The target was a PEPxxWA-CTERM sorting domain-containing protein from Alphaproteobacteria, possibly represented here by a single domain. Its binding site lay along the edge of a β-strand and extended over neighboring strands, loops and short helical turns.

Target sequence: MFSFAPGLPSPGVGFVVVNAFDTAAGITGSGFQIKTPPSDSEGAPPANSIPSGTPYLSVLGNGSATISFNSPVTAFQFDWGSIDSFNTLKINSTGADPIIVPGSNFTNAADGNQVSPGTNGLFTVWSTAGETFTSINLTTSGNSFEIDNLAVGVPEPATWAMMILGFAGVGATMRRRRSVMALQAA

Starting 66-residue minibinder: MTEEERKKRKEERKKRKKELLKAIKKWKKEHPEEAKYTRYLPILEGDPLVLVEFEYTGPLPPGFLV

Predicted complex (target, then binder):
Amino acid sequence: MFSFAPGLPSPGVGFVVVNAFDTAAGITGSGFQIKTPPSDSEGAPPANSIPSGTPYLSVLGNGSATISFNSPVTAFQFDWGSIDSFNTLKINSTGADPIIVPGSNFTNAADGNQVSPGTNGLFTVWSTAGETFTSINLTTSGNSFEIDNLAVGVPEPATWAMMILGFAGVGATMRRRRSVMALQAA
Amino acid sequence: MTEEERKKRKEERKKRKKELLKAIKKWKKEHPEEAKYTRYLPILEGDPLVLVEFEYTGPLPPGFLV
């Protein structure tokens, strides 16, 4: 279930979670909070978020939360929960106008339903022309805009696999070597 | 960027938008069950050329059909 549609450009990358929203670290702005279940008038966890019961980001009415990527990325994803038509995602990119994505773009209902597959889902964004994204901004005029598990794309699968294999070999050596290794040395 | 380079870029992006919309339409025809709960959108206003996928990945509640 993690393959993208055949015949469309794919992101060409794997995804690594960079913010599970255990704390507010790395988020700028105002009118947002890190919440945990149960749901209340200020938020509900994304119904598609796994494992359930973990903390999530809630941006309250008239709030604004900005998250910058550590370096520009070609793809990102997050669990978008209880999508309301008044939720607005803004995607900033290198050298381009921001992309504005209201909640109504993706669902006919956009009515904040806390359990529907029509209002809760994994939202994946990728560039098909090689441009990169630098940050996202979440705003909303009412309670609330909820997300969890922000992830970013990592290098091409072949390159990523070679880097992982290299790190695994070096990492195993370096872990043992961290008890024994001179930084050395050469 | 020159005005000529900007115009050429705009024409290339219009062509690519049409290609992406055609591919999404073809995919929906060929994969009707998956298209019930997966959406692809080309978001091509401004730059960059962007595709979005939205998909429910959690447990479906009993009786939920898209």

The binder's second strand paired with the target's strand around Leu122 to Trp126, with its first strand and first helix making further contacts. All structures and binding effects below came from evaluating computer models, not from measurement.

## Trial 1: R16F

Arg16, in the binder's first helix, lay against the target's Thr128 and hydrogen-bonded to its backbone. R16F was predicted to impair binding, and the variant could not be placed reliably. Phenylalanine cannot donate a side-chain hydrogen bond, which may explain the setback.

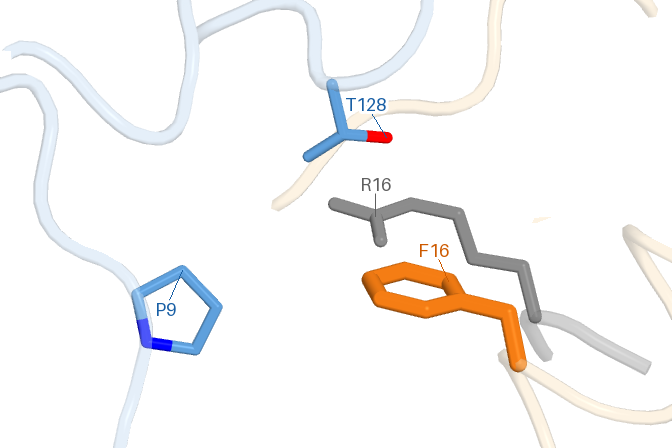
R16F near Pro9 and Thr128, with the old side chain in gray, the new one in orange and target residues in blue. Only one of the repeated predictions is pictured each time, with dashes for its possible hydrogen bonds; the discussion ignores those that don't recur across predictions.

## Trial 2: V52K

Val52, on the binder's pairing strand, rested against the target's Phe106 and Phe123. The predicted effect of V52K was negative, and the binding arrangement became uncertain. Burying a charge between aromatic rings was probably costly.

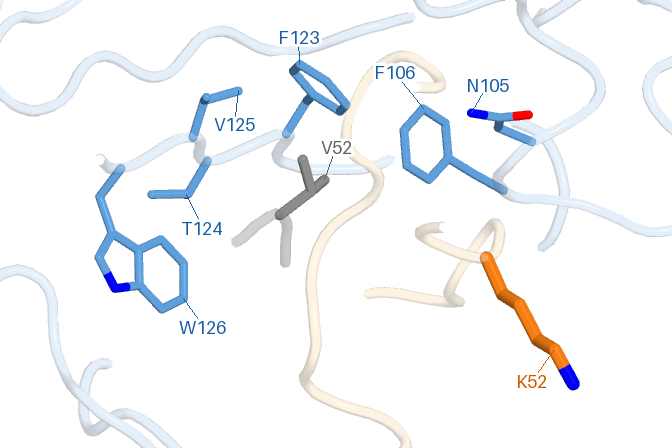
V52K laid onto the earlier pose, near the target's Phe106 and Phe123.

## Trial 3: I24W

The binder's helical Ile24 touched the target's Leu8. I24W was predicted to destabilize the complex, with no dependable model of the bound state. The much larger indole ring may have been hard to accommodate.

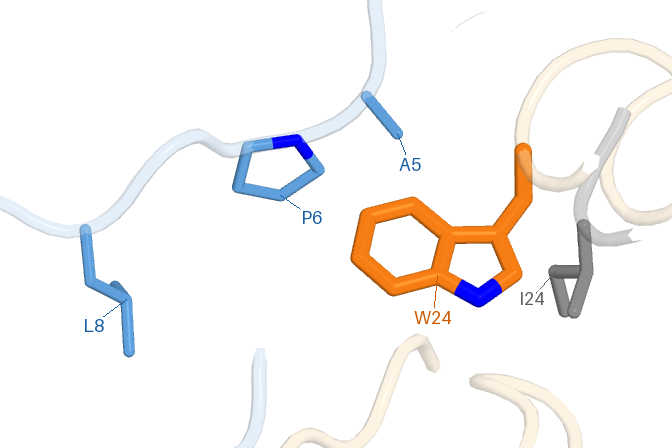
I24W near the target's Ala5, Pro6 and Leu8.

## Trial 4: R39V

Arg39, in the binder's first strand, lay along the target's Phe106 and hydrogen-bonded to its backbone. R39V was predicted to impair binding, and its placement was again doubtful. Short, nonpolar valine could not supply that bond, a plausible cause.

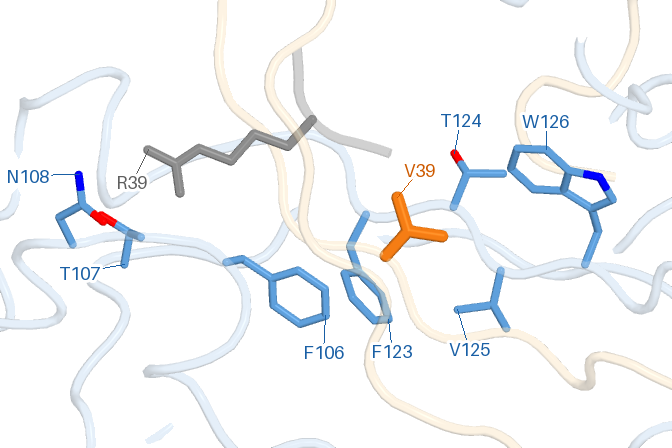
R39V laid onto the earlier pose, near the target's Phe106, Thr107 and Asn108.

## Trial 5: E55K

Glu55, near the end of the binder's pairing strand, made a backbone hydrogen bond with the target's Leu122. E55K was predicted to stabilize the complex greatly and was carried forward.

Lys55 kept the same bond. The binder's Tyr37 replaced Phe64 against the target's Pro117, and its Tyr56 left the target's Ala47. These changes did not explain so large a gain, although a positive charge may have suited a target domain with more acidic than basic residues.

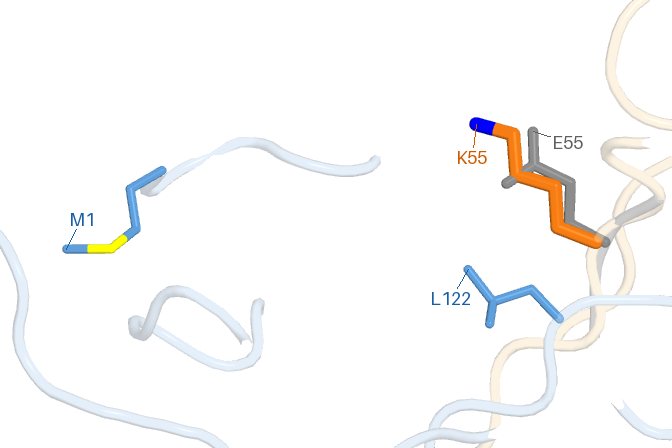
E55K near the target's Met1 and Leu122.

## Trial 6: R39Y

In the best design so far, Arg39 still contacted the target's Phe106 and bonded to its backbone. R39Y had a negative predicted effect. Tyrosine preserved the packing but not the hydrogen bond. Together with the valine result, this suggested that the bond was useful.

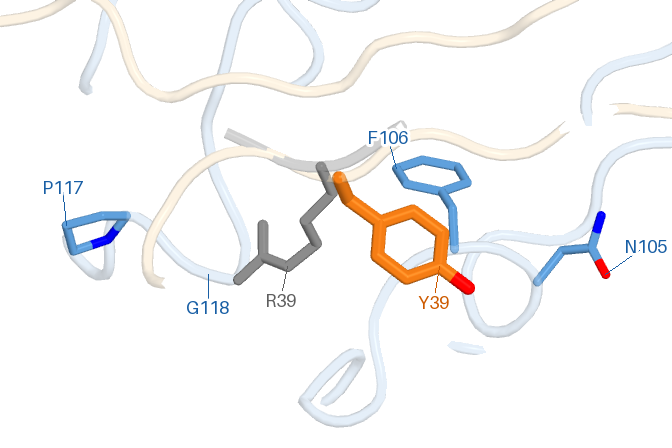
R39Y near the target's Asn105, Phe106 and Pro117.

## Trial 7: L20V

Leu20, in the binder's first helix, had packed against the target's Pro9 in the starting model. L20V was predicted to destabilize the complex. Valine only grazed the target's Leu8, although the binder's Pro61 and Phe64 gained contact with the target's Pro117. The shorter side chain probably lacked leucine's reach.

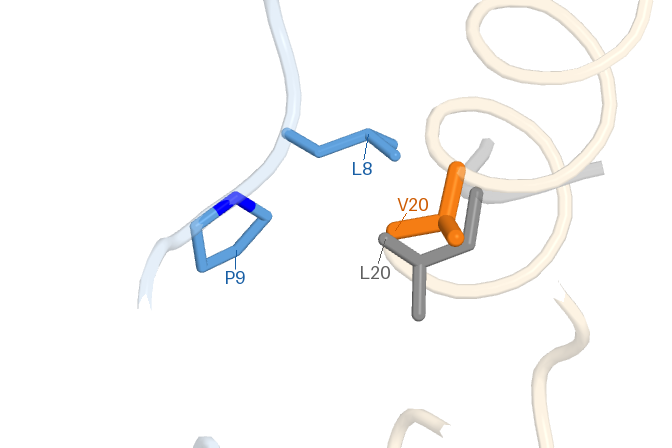
L20V near the target's Leu8 and Pro9.

## Trial 8: L20A

L20A replaced the same leucine, which met the target's Pro9, with alanine. This mutation was also predicted to impair binding. Ala20 scarcely reached the target. The binder's Ala23 now met the target's Leu8, and its Leu51 met Pro9 and Thr128, but these contacts apparently did not compensate for the shortening.

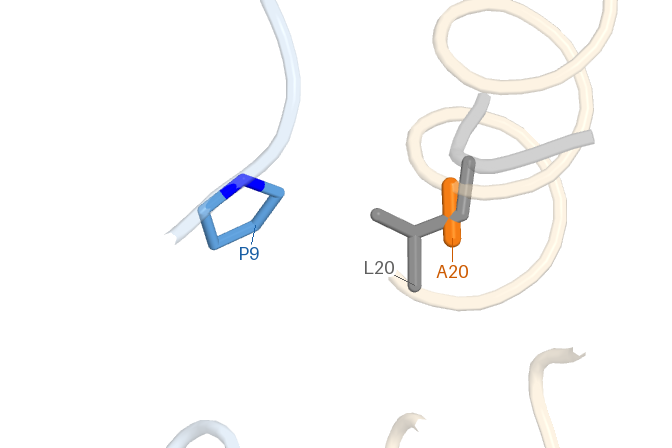
L20A near the target's Pro9.

## Trial 9: R39Y, E45Q and V50I

R39Y, E45Q and V50I were made together. Arg39 contacted and bonded to the target's Phe106, while Glu45, in the first strand, only brushed its Pro98 and Ile99. Val50, on the pairing strand, sat against the target's Ile99, Val125, Trp126 and Phe133. The combination was predicted to improve binding, and all three mutations were kept.

Tyr39 again packed without a hydrogen bond. Gln45 settled against the target's Ile99 and Ile100 and bonded to the Ile100 backbone, while Ile50 retained Val50's partners except Trp126. A neutral amide and a larger hydrophobic group plausibly suited this nonpolar patch. Since R39Y alone had been unfavorable, the gain probably involved E45Q, V50I or both, but neither was tested separately.

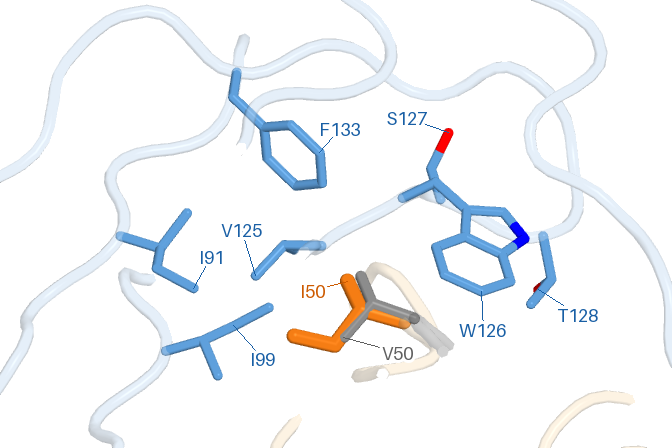
V50I near the target's Ile99, Val125, Trp126 and Phe133.

## Trial 10: F54I

Phe54, on the binder's pairing strand, occupied a site formed by the target's Ile83, Phe106, Asn120, Gly121 and Phe123. F54I left predicted binding essentially unchanged and was not retained. The binder shifted, placing Ile54 against the target's Val101, Phe106, Phe123 and Val125 and breaking the backbone pairing of its Leu49 with the target's Thr128. New hydrophobic contacts may have offset the losses.

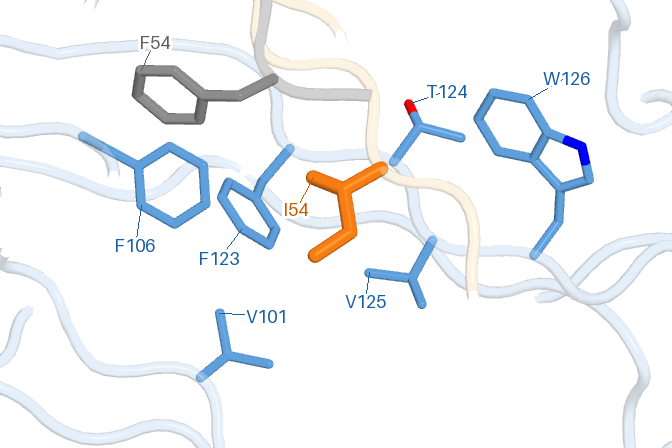
F54I near the target's Val101, Phe106, Phe123 and Val125, with the old binder laid onto the new pose.

## Trial 11: I50H

The binder's Ile50 nestled among the target's Ile99, Val125 and Phe133. The predicted effect of I50H was strongly negative. Histidine lost Val125 as the binder moved, and the binder's Ile43 and Pro48 separated from the target's Val101 and Ile99, respectively. A polar ring was probably a poor match for this hydrophobic patch.

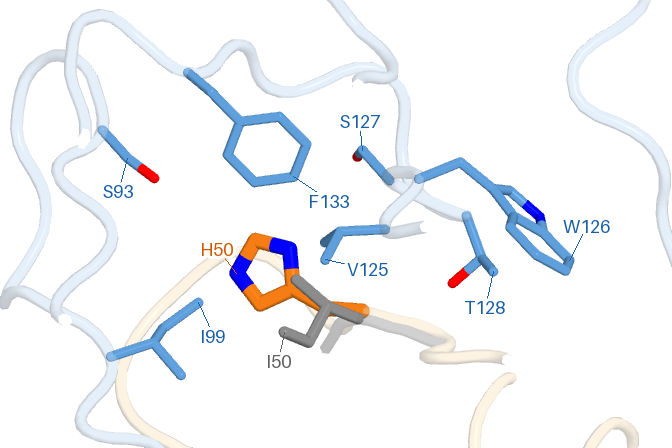
I50H near the target's Ile99, Val125 and Phe133.

## Trial 12: P48I

Pro48, at the start of the binder's pairing strand, touched the target's Ile99 and Glu131. P48I was predicted to stabilize the complex, giving a new best design so far.

Ile48 kept both partners and added the target's Ala96. The binder shifted, giving up helix contacts with the target's Ala5, Leu8 and Pro9. In exchange, its Val52 regained the target's Phe106, its Tyr56 bonded to the Phe106 backbone, and its Thr57 paired with the target's Asn120. Isoleucine favors β-structure more than proline does, which may have helped the strand settle.

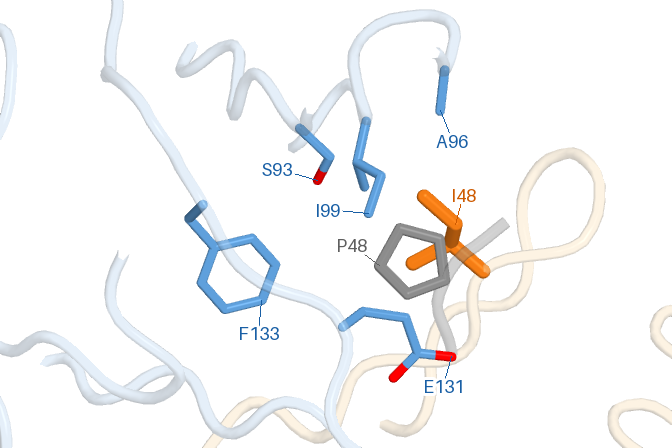
P48I near the target's Ala96, Ile99 and Glu131.

## Trial 13: L49H

The binder's Leu49 packed against the target's Thr128 and hydrogen-bonded to it through the backbone. L49H was predicted to impair binding. Histidine kept the bonds but lost the packing, and the binder moved, breaking the salt bridge from its Arg13 to the target's Glu131. Leucine's nonpolar side chain may have steadied this end of the strand.

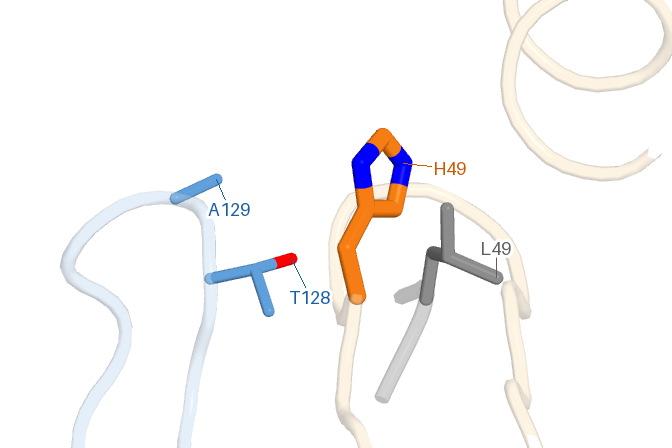
L49H near the target's Thr128 and Ala129.

## Trial 14: F54L

The binder's Phe54 now touched the target's Trp80, Ile83, Phe106 and the stretch from Asn120 to Phe123. The predicted effect of F54L was about neutral, so phenylalanine stayed. Leucine retained the target's Ile83, Phe106, Gly121 and Phe123, suggesting that hydrophobic filling mattered more than an aromatic ring.

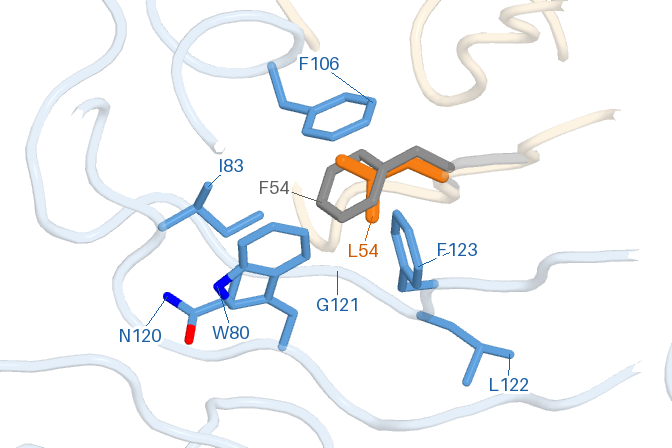
F54L near the target's Trp80, Ile83, Phe106 and Phe123.

## Trial 15: I24R, L49E and F54I

This trial combined I24R, L49E and F54I. Ile24 touched the target's Pro6, Leu49 lay against and bonded to its Thr128, and Phe54 filled the pocket by its Phe106 and Phe123. The set was predicted to destabilize the complex severely.

In a shifted pose, Arg24 met the target's Trp126, Glu49 kept its backbone bonds without packing, and Ile54 was largely out of the pocket. The bonds made by the binder's Tyr56 and Thr57 also disappeared. Lost hydrophobic packing was a likely cause, but no single mutation could be blamed, and F54I alone had been neutral in an earlier design.

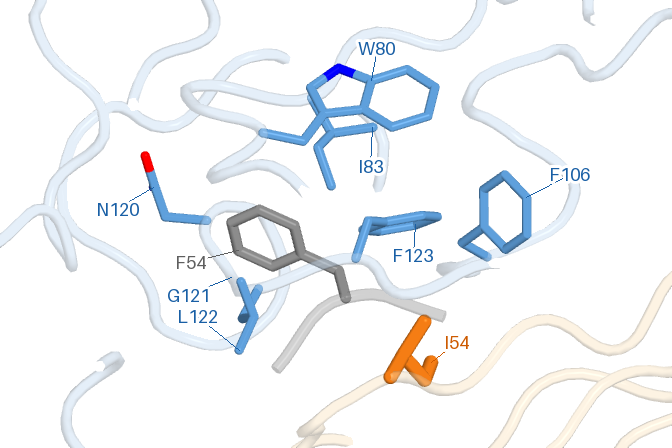
F54I near the target's Ile83, Phe106, Leu122 and Phe123.

## Trial 16: R13I, L20R and F54Y

R13I, L20R and F54Y were introduced together. The binder's helical Arg13 formed a salt bridge with the target's Glu131, Leu20 lightly touched its Phe4, Pro6 and Thr128, and Phe54 occupied the pocket. The mutations were predicted to impair binding substantially.

The binder shifted, and Ile13 made no consistent contact. Arg20 bonded to the target's Thr128 backbone, and Tyr54 to those of Trp80 and Gly121. The lost salt bridge or a partly buried hydroxyl may have outweighed these additions, but the effects could not be separated.

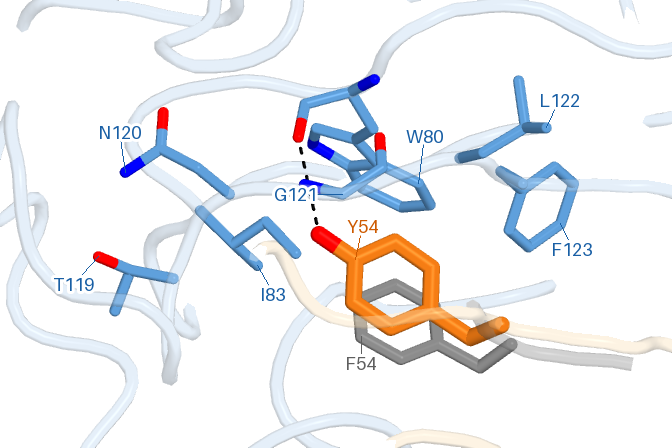
F54Y near the target's Trp80, Gly121 and Phe123, with the old binder laid onto the new pose.

## Trial 17: F54Q

F54Q placed an amide where the binder's phenylalanine met the target's Trp80, Ile83, Phe106 and Phe123. Its predicted effect was negative. Gln54 touched only Phe123. As the binder moved, its helix regained contacts, but its Tyr56 and Thr57 lost their hydrogen bonds. Glutamine was probably too polar for a pocket that had tolerated leucine.

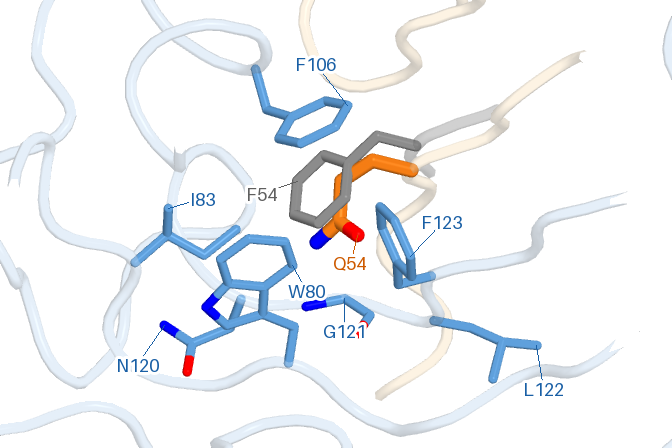
F54Q near the target's Trp80, Ile83, Phe106 and Phe123.

## The best design and what the target favors

The best design overall came from trial 12 and carried R39Y, E45Q, P48I, V50I and E55K. It was predicted to bind far better than the starting design, and its interface was modeled with confidence.

Final sequence: MTEEERKKRKEERKKRKKELLKAIKKWKKEHPEEAKYTYYLPILQGDILILVEFKYTGPLPPGFLV

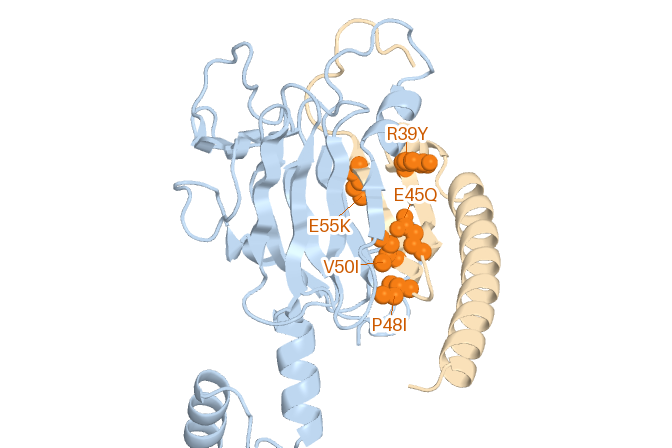
The final complex, with the target in pale blue, the binder in pale orange and the mutated side chains as orange spheres.

The predictions favored a binder strand paired along the target from Asn120 to Thr128, with hydrophobic side chains at alternating positions. Isoleucine suited binder positions 48 and 50, by the target's Ile99. Valine suited position 52, and phenylalanine or leucine position 54, by the target's Phe106 and Phe123. Leucine at 49 and lysine at 55 were also favored, the latter for reasons the contacts left unclear.

Around this core, the best model had Tyr39 and Gln45, supported only as part of a combination, and the binder's Arg9 and Arg13 paired with the target's Glu131. The predictions argued against polar or charged side chains at binder positions 49, 50, 52 and 54. In earlier designs, they also disfavored phenylalanine at 16, shorter side chains at 20, tryptophan at 24, and valine or tyrosine as the sole change at 39.